# Redesigning a minibinder against a DUF7907 domain-containing protein

The target is a DUF7907 domain-containing protein from leotiomyceta.

Target sequence: MISKLSLPLFLLTLRATAQSTTPTTTAPLPTLSPDWFFIRAVEEPNYHSYLQSSPTETPGIAVLDANTKAGQFNIISGQLVYQLSGNGSLYMNVENPADKTQRKLTTSFNKTENAYGEFAFQGDTVTWSVEDIDRPNTGAWLVCEKQQLFINTGSYGYETPEGCSDATIHSYGGSTPDV

Starting binder: MKYILRKFSVDPEGNVEFLFTQELNEKEKEKIVKKKGFKLVDEDVEKFVFPPKITSDGYKYVSVIERIE

Predicted complex (target, then binder):
């Protein structure tokens, strides 16, 4: 009779075991579509920051930012075309300044094609040129506050505007945007 | 004096591709060399090299400044 009464004490050792409910994950990376490219900087301080719009895939300012939101691009008939995940495309547009000596030209992504100058690849480098401005380096860009991307109409690496870093940006054809 | 900045990519197989140039006067050359940390590699012709950056996919990006005048 006495040994059966010890079974309730057996149950006193049972506890609910807590298991970790916090899985470790990484954000998914985009996969490159055939015939499209990621575009990224390859030097500090913006090493492996990727071209995209802000907000993501929406008309707005052009930025160099995280690989998880890297846009996919090609240059077609002088237009830098941004392929959207759904259907449709945006185009990089360059500010046409009243003062042609202006150092920083705003870039943005819009549903309409660029009206000022033409984009081209030279090697993997993204270039832009226009007849109105004699650029010392057609591959020169600036990344400024909030990661905003500008055309640099001046000398790459010389008299860099305050709050900006010099950049060149390059096509990358790997299947995922690495860091 | 005149200088030229050239940038190249070298793919993982060793193929070299020209990317861009930028003409520099002496003042621009002095400032860029010091600011970016270019290294003098040939005193006779005033040739400077920025150490190559190798990307995770094995490309090298090399910048060179040379005297041309």
């Amino acid at each position: 009779m006495i040994s059966k009464l010890s079974l309730p004490l057996f149950l006193l050792t049972l506890r609910a075991t807590a298991q970790s409910t916090t899985p470790t994950t990484t954000a998914p990376l985009p996969t490159l579509s055939p015939d499209w490219f990621f575009i990224r900087a390859v030097e500090e301080p913006n090493y492996h920051s990727y071209l995209q719009s802000s907000p993501t895939e929406t008309p707005g300012i052009a930025v160099l930012d995280a690989n998880t939101k890297a846009g996919q691009f090609n240059i077609i008939s002088g237009q830098l075309v941004y392929q959207l995940s759904g259907n449709g495309s945006l185009y990089m547009n360059v500010e046409n300044p009243a003062d042609k000596t202006q150092r920083k030209l705003t870039t943005s992504f819009n549903k309409t094609e660029n009206a000022y100058g033409e984009f081209a690849f030279q090697g993997d480098t993204v270039t832009w040129s226009v007849e109105d401005i004699d650029r010392p380096n057609t591959g020169a860009w600036l990344v400024c506050e909030k990661q905003q991307l500008f055309i640099n109409t001046g000398s790459y690496g010389y008299e860099t505007p305050e709050g900006c870093s010099d950049a060149t940006i390059h096509s990358y054809g790997g299947s995922t945007p690495d860091v | 004096m005149k200088y030229i900045l050239r940038k190249f990519s070298v793919d993982p197989e060793g193929n070299v591709e020209f990317l861009f140039t930028q003409e520099l006067n002496e003042k621009e050359k002095e400032k860029i060399v010091k600011k970016k940390g270019f290294k003098l590699v040939d005193e006779d012709v005033e040739k400077f090299v920025f150490p190559p950056k190798i990307t995770s996919d094995g490309y090298k990006y090399v910048s060179v400044i040379e005297r041309i005048e």

Every structure and every effect on binding described here is inferred by computation, not measured.

## E28M

Q: In the binder's first helix, E28 hydrogen-bonds to target S155 and leans on target Y158. What does methionine do here?

A: Predicted affinity is about the same, so the starting design remains the reference, the best design so far. M28 gives up the hydrogen bond but stays against Y158, while binder K36 gains contact with target Y156. The bond seems dispensable, or its loss is offset.

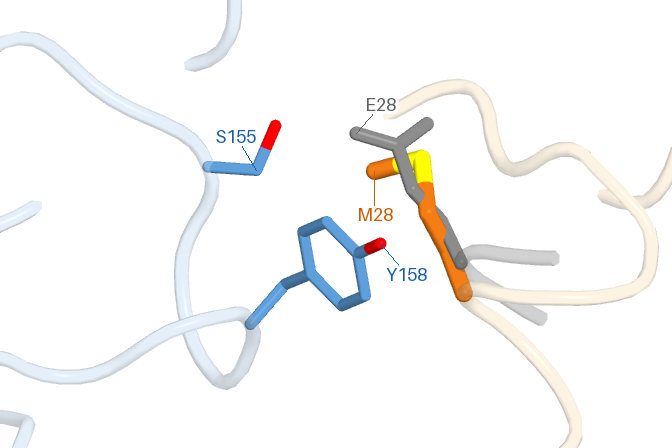
E28M beside target S155 and Y158, with the old side chain gray, the new one orange and the target's residues blue. These views use one predicted model apiece and draw its polar contacts as dashes; some don't hold up in repeat predictions, and the text doesn't count them.

## K27Y

Q: Binder K27, one step back along the helix, only grazes target Y158. How does a tyrosine fare?

A: The modelled interface is essentially as good as before, and the reference stays. Y27 also just brushes Y158, so the position probably lies too far out for the ring to matter.

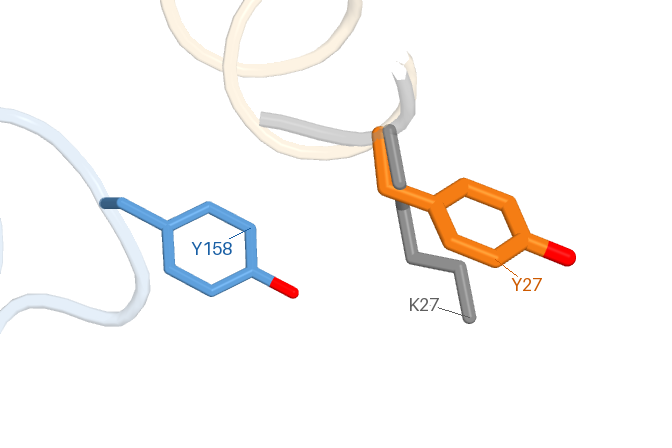
K27Y with target Y158.

## S9I + T55S

Q: Binder S9, in the first strand, hardly reaches target D124, while loop residue T55 rests on target Y47 and H48. What follows from replacing both?

A: This mutant is expected to be a weaker binder and is dropped. I9 finds no lasting partner, and S55, lacking threonine's methyl group, only skims Y47 and H48. Binder Y61 also loses its hydrogen bond to target D124. Either replacement could be responsible.

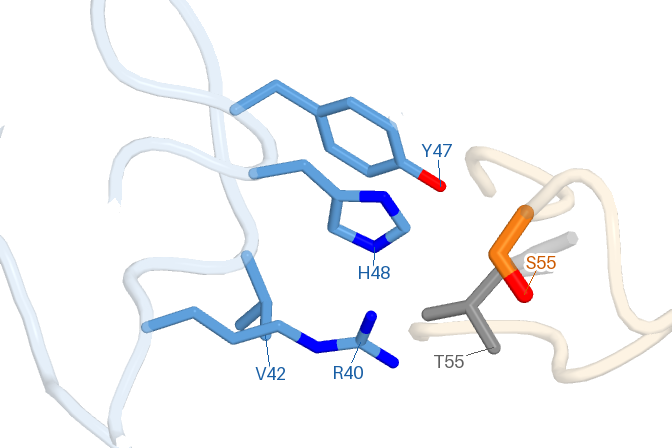
T55S with target R40, V42, Y47 and H48.

## F18Y

Q: In the binder's second strand, F18 lies just within reach of target Q122 and G123. What does adding a hydroxyl do?

A: Predicted affinity hardly moves, and the reference is kept. Y18 makes the same faint contacts, and its hydroxyl apparently finds nothing to bond with.

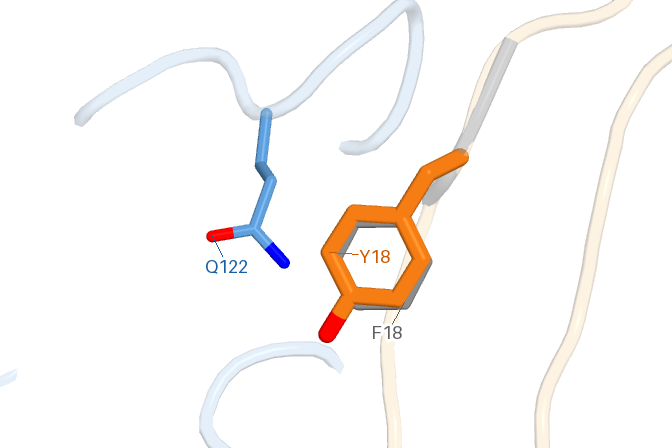
F18Y with target Q122.

## Q22R

Q: Binder Q22, also in the second strand, sits among target P136, N137, S155 and Y156, hydrogen-bonding to N137 and the backbone of Y156. What happens with arginine?

A: The modelled interface deteriorates sharply, and the mutant is discarded. Its placement on the target is too uncertain for new contacts to be read. A longer, positively charged side chain plausibly cannot fit where glutamine nestles between the two loops.

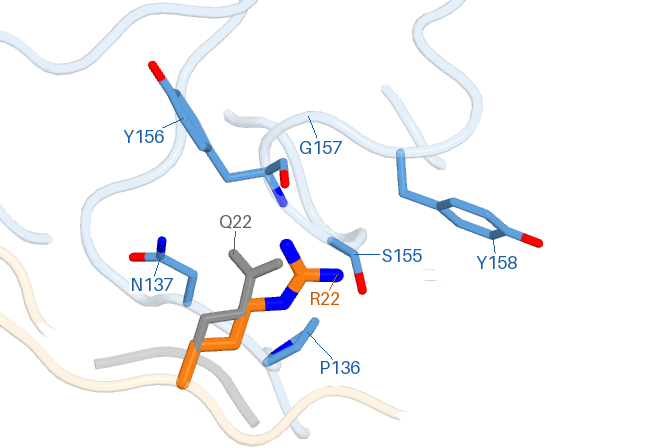
Q22R, laid onto the earlier design's pose, with target P136, N137 and S155 through Y158.

## K36E

Q: Binder K36, in the first helix, forms a salt bridge with target D166. What does reversing its charge do?

A: The replacement is expected to hurt and is not kept. E36 holds no steady contact, the binder shifts, and binder L19 loses its backbone hydrogen bond to target Q122. Repulsion from D166 is a likely cause, which need not mean that lysine itself is required.

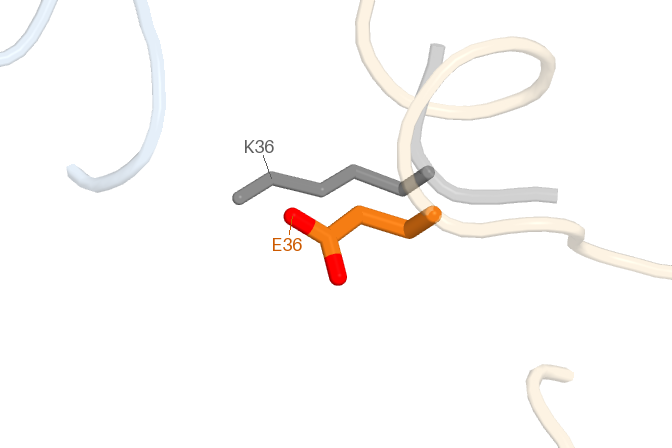
K36E, with the old binder laid onto the new pose and no target residue near enough to draw.

## L19N

Q: Binder L19, in the second strand, meets the target through that backbone bond to Q122. How does asparagine compare?

A: Predicted affinity increases, and this mutant becomes the reference. N19 keeps the backbone bond, adds a hydrogen bond to target D124 and lies against T125. Binder S9 now bonds to D124 too, and binder E17 to its backbone, despite the two acids' proximity. The bonds from binder K7 to target T168 and from binder Y61 to D124 disappear. A small amide probably suits this polar turn because it can donate a hydrogen bond, as leucine's side chain cannot.

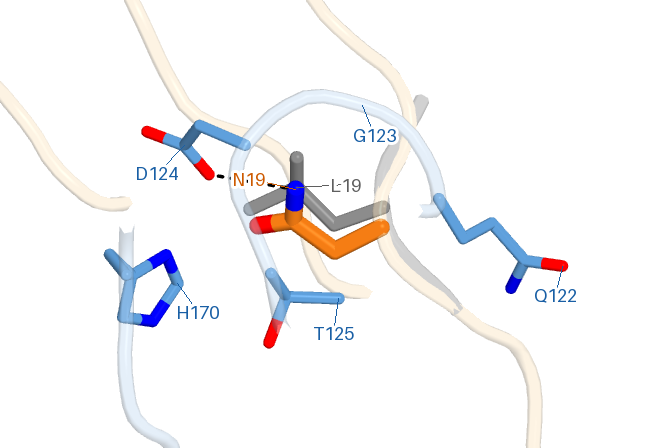
L19N with target Q122 through T125 and H170.

## N19Y

Q: Binder N19 now engages target Q122, D124 and T125. What if tyrosine takes its place?

A: The mutant is expected to be a much weaker binder, so N19 stays. Y19 lies across target T125, T168 and H170, but both of asparagine's hydrogen bonds vanish, as do those from binder S9 and E17 to D124. The bulky ring seems to disrupt a polar network that its new contacts cannot replace.

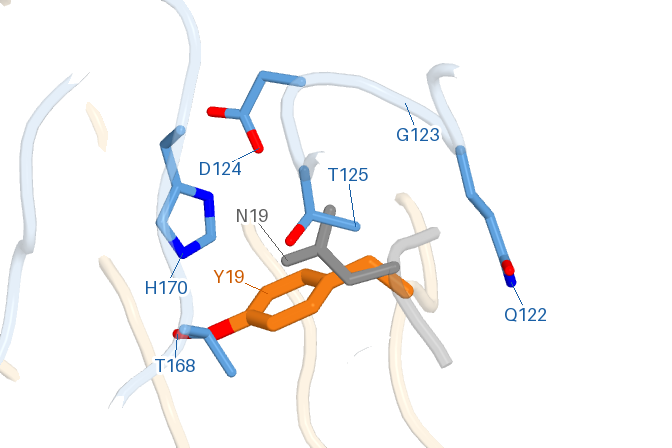
N19Y with target Q122 through T125, T168 and H170.

## K31E

Q: Binder K31, in the first helix, lies along target Y158. What comes of a charge reversal here?

A: The modelled interface improves, and the replacement joins L19N in the reference. E31 keeps the Y158 contact and hydrogen-bonds to the backbone of target E159, while binder F18 settles against target Q122. A carboxylate can accept a bond from a backbone NH, which lysine cannot, and this likely explains the gain even beside an acidic residue.

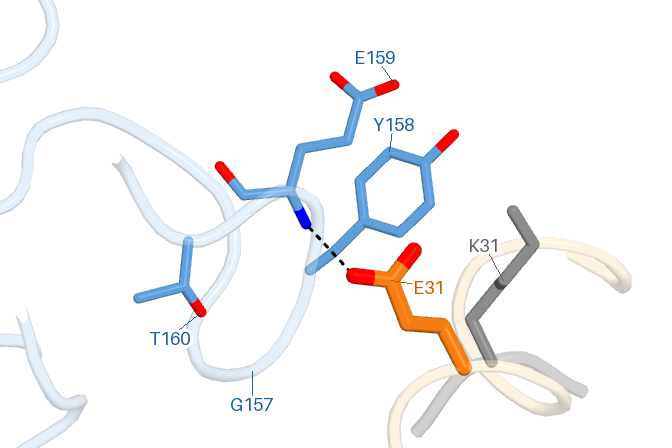
K31E with target G157, Y158, E159 and T160.

## K27D + Y61H

Q: Binder K27 is at the fringe of target Y158, and Y61, in the fifth strand, covers target V42 and H170. What do aspartate and histidine, respectively, bring?

A: Predicted affinity is roughly level, and the reference stands. D27 makes fuller contact with Y158, while the smaller H61 keeps V42 but loses H170. A gain and a loss may cancel, or neither may matter much.

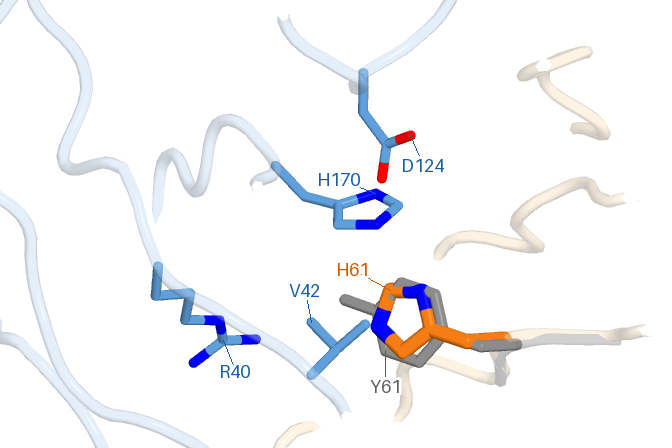
Y61H with target R40, V42, D124 and H170.

## F18R

Q: Binder F18 now rests on target Q122 and shares a backbone hydrogen bond with G123. How does arginine do?

A: Predicted affinity decreases, and F18 is retained. R18 makes only glancing contact with both residues, and binder K35 loses a salt bridge to target D166. Since tyrosine was tolerated earlier, an aromatic ring may help seat this strand in a way that flexible arginine does not.

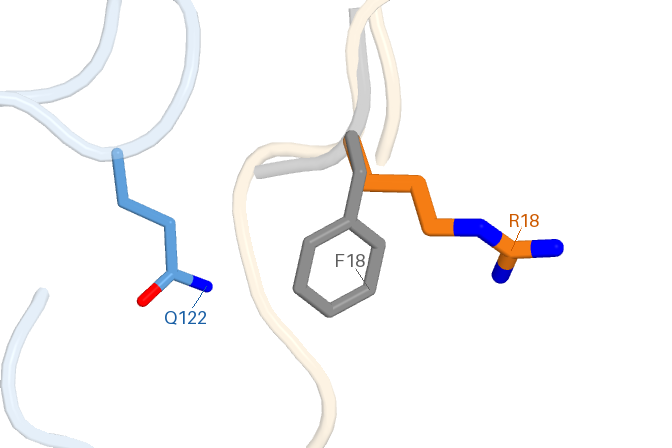
F18R with target Q122.

## Q22M + K53R

Q: Binder Q22 hydrogen-bonds to target N137 and the Y156 backbone, while loop residue K53 pairs with target E44 and touches Y47. What is the effect of methionine at 22 with arginine at 53?

A: The mutant is inferior by the score and is set aside. R53 reproduces lysine's contacts. M22 touches the same neighbours as glutamine but makes neither hydrogen bond. That loss is the likelier cause, although the pairing leaves it unproven.

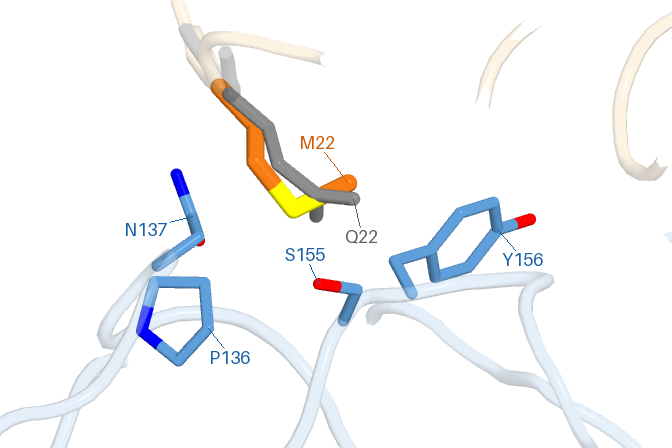
Q22M with target P136, N137, S155 and Y156.

## S9I

Q: In the current reference, binder S9 hydrogen-bonds to target D124. What does isoleucine do as a lone replacement?

A: It is expected to hurt a great deal, and serine stays. I9 touches target H170 instead of bonding to D124, and binder E17 and F18 lose packing against target G123 and Q122. A branched, nonpolar side chain probably unsettles the fit around this turn. It may also have contributed to the decline with S9I + T55S, before the serine bond had formed.

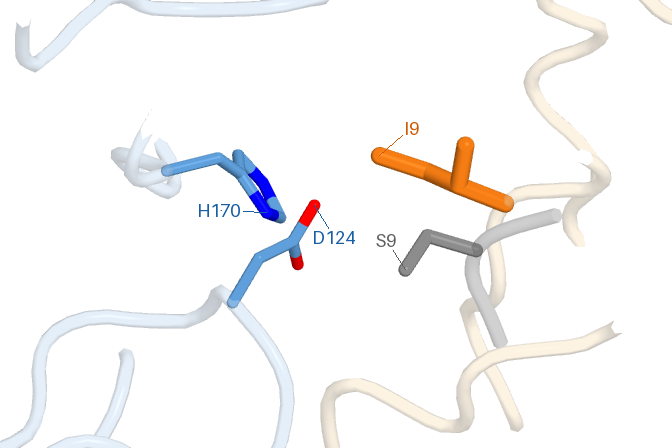
S9I with target D124 and H170.

## Q22E

Q: Binder Q22 uses its amide to engage target N137 and the Y156 backbone. How does glutamate, nearly identical in shape, compare?

A: The modelled interface deteriorates, so glutamine remains. E22 keeps both hydrogen bonds and adds one to target S155, though it no longer packs against Y156. The contacts alone do not readily explain the result. Partly burying a charge may cost more than the extra bond returns.

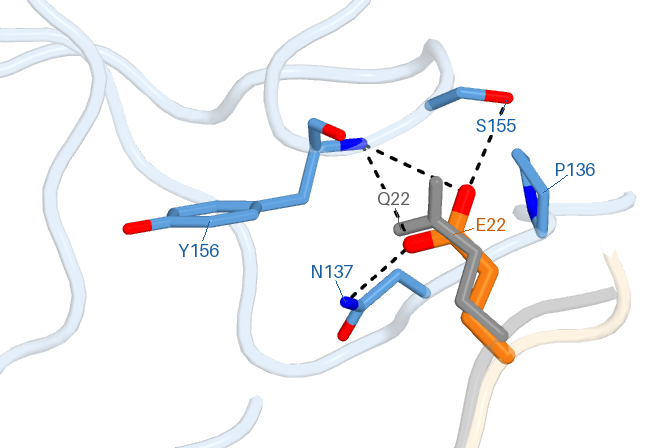
Q22E with target P136, N137, S155 and Y156.

## Q22N + I32L

Q: Binder Q22 spans target P136, N137, S155 and Y156, and I32, in the first helix, sits against target Y156 and G157. What results from a shorter amide and a differently branched hydrocarbon?

A: Predicted affinity decreases steeply, and neither replacement is kept. N22 hydrogen-bonds to N137, S155 and the Y156 backbone, but packs only against N137. L32 loses G157, and binder E28 loses its bond to target S155. The blame cannot be divided, but a looser fit seems to outweigh the preserved bonds at position 22.

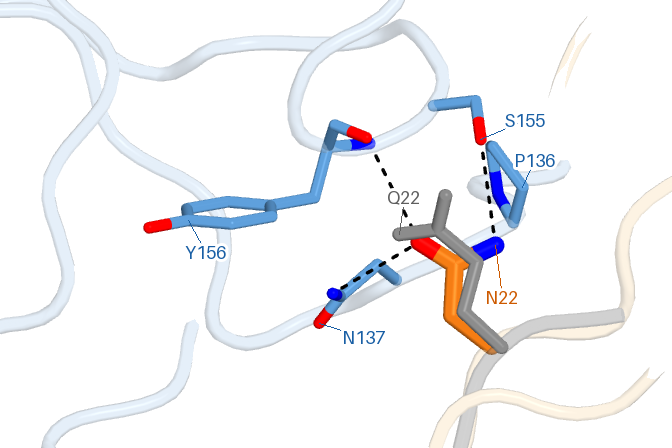
Q22N with target P136, N137, S155 and Y156.

## E31D

Q: Binder E31 touches target Y158 and bonds to the E159 backbone. What happens when it is one carbon shorter?

A: A weaker binder is expected, and E31 stays. D31 still meets Y158 but lacks the backbone bond. Negative charge alone therefore seems insufficient: the carboxylate needs glutamate's reach.

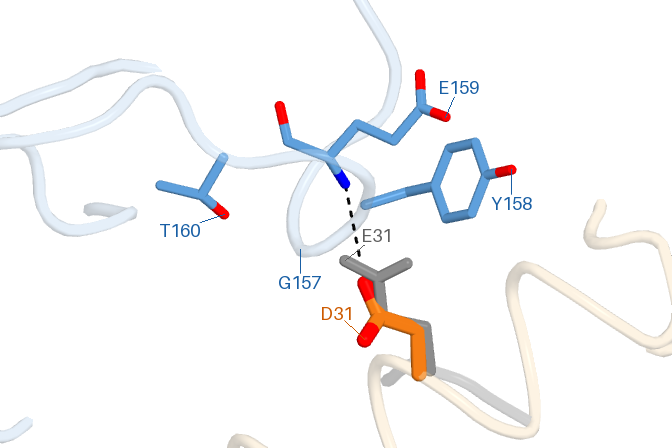
E31D with target G157, Y158, E159 and T160.

## S9L

Q: Binder S9 offers its hydroxyl to target D124. How does leucine behave there?

A: Predicted affinity decreases, though less than with isoleucine, and the reference is unchanged. L9 lies against D124 without bonding to it. Binder Y61 regains its own bond to D124, apparently without making up the loss. Both hydrophobic replacements suggest that this spot prefers something small and polar.

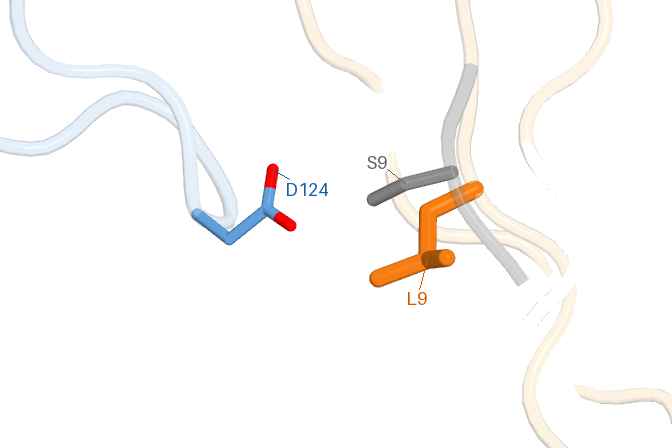
S9L with target D124.

## F20W + K36F

Q: Binder F20, in the second strand, contacts target N137 and T168. Binder K36 now forms a salt bridge with target E43 and touches Y156. What do tryptophan at 20 and phenylalanine at 36 do together?

A: The mutant is expected to be a stronger binder and becomes the reference. W20 keeps both contacts and extends to Y156. F36 gives up the salt bridge and lies against Y156 and G157, while binder S56 gains a backbone hydrogen bond to target Y47. Aromatic packing around Y156 plausibly more than repays the lost ion pair, but neither replacement can be credited alone.

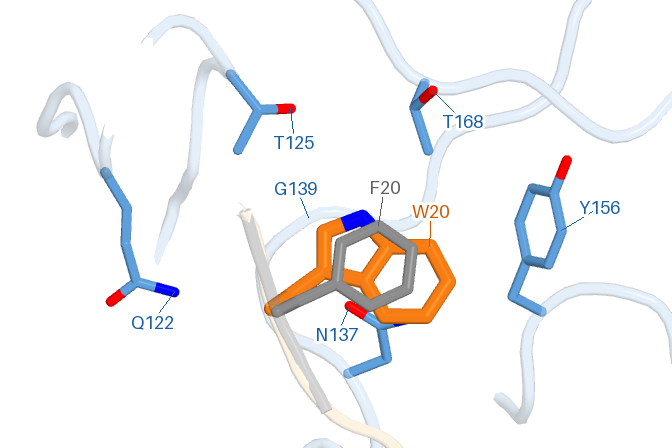
F20W with target Q122, T125, N137, G139, Y156 and T168.

## What the target wants from a binder

The best design carries L19N + F20W + K31E + K36F. Its predicted affinity is far higher than the starting binder's, and its interface is modelled with confidence.

Final binder: MKYILRKFSVDPEGNVEFNWTQELNEKEKEEIVKKFGFKLVDEDVEKFVFPPKITSDGYKYVSVIERIE

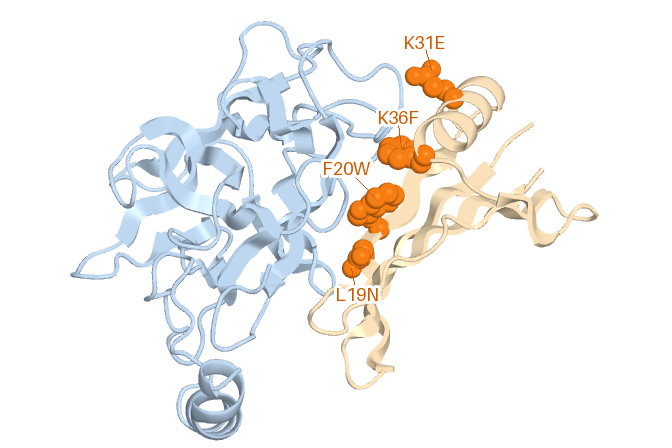
The final complex, with the target pale blue, the binder pale orange and the side chains that differ from the start shown as orange spheres.

Around the target's Q122 to T125 turn, the predictions favor small polar side chains, serine at binder position 9 and asparagine at 19, both bonding to D124. An aromatic ring suits position 18 alongside them.

At the target's N137 and S155 to T160 loops, they favor glutamine at binder position 22, with its neutral amide and close fit, and glutamate at 31, long enough to reach the E159 backbone. Tryptophan at 20 and phenylalanine at 36 are favored as a pair around target Y156. Binder positions 27 and 28 appear more forgiving.

Salt bridges from binder K7, K35, K53 and D57 to target E43, D166, E44 and R40, respectively, complete the modelled interface, along with binder T55 against target Y47 and H48 and binder Y61 against target V42 and H170. None of these binder residues is tested alone, so their importance is less certain.

The predictions argue against bulky hydrophobic residues at binder positions 9 and 19, arginine at 18, either charge at 22, aspartate at 31 and glutamate at 36.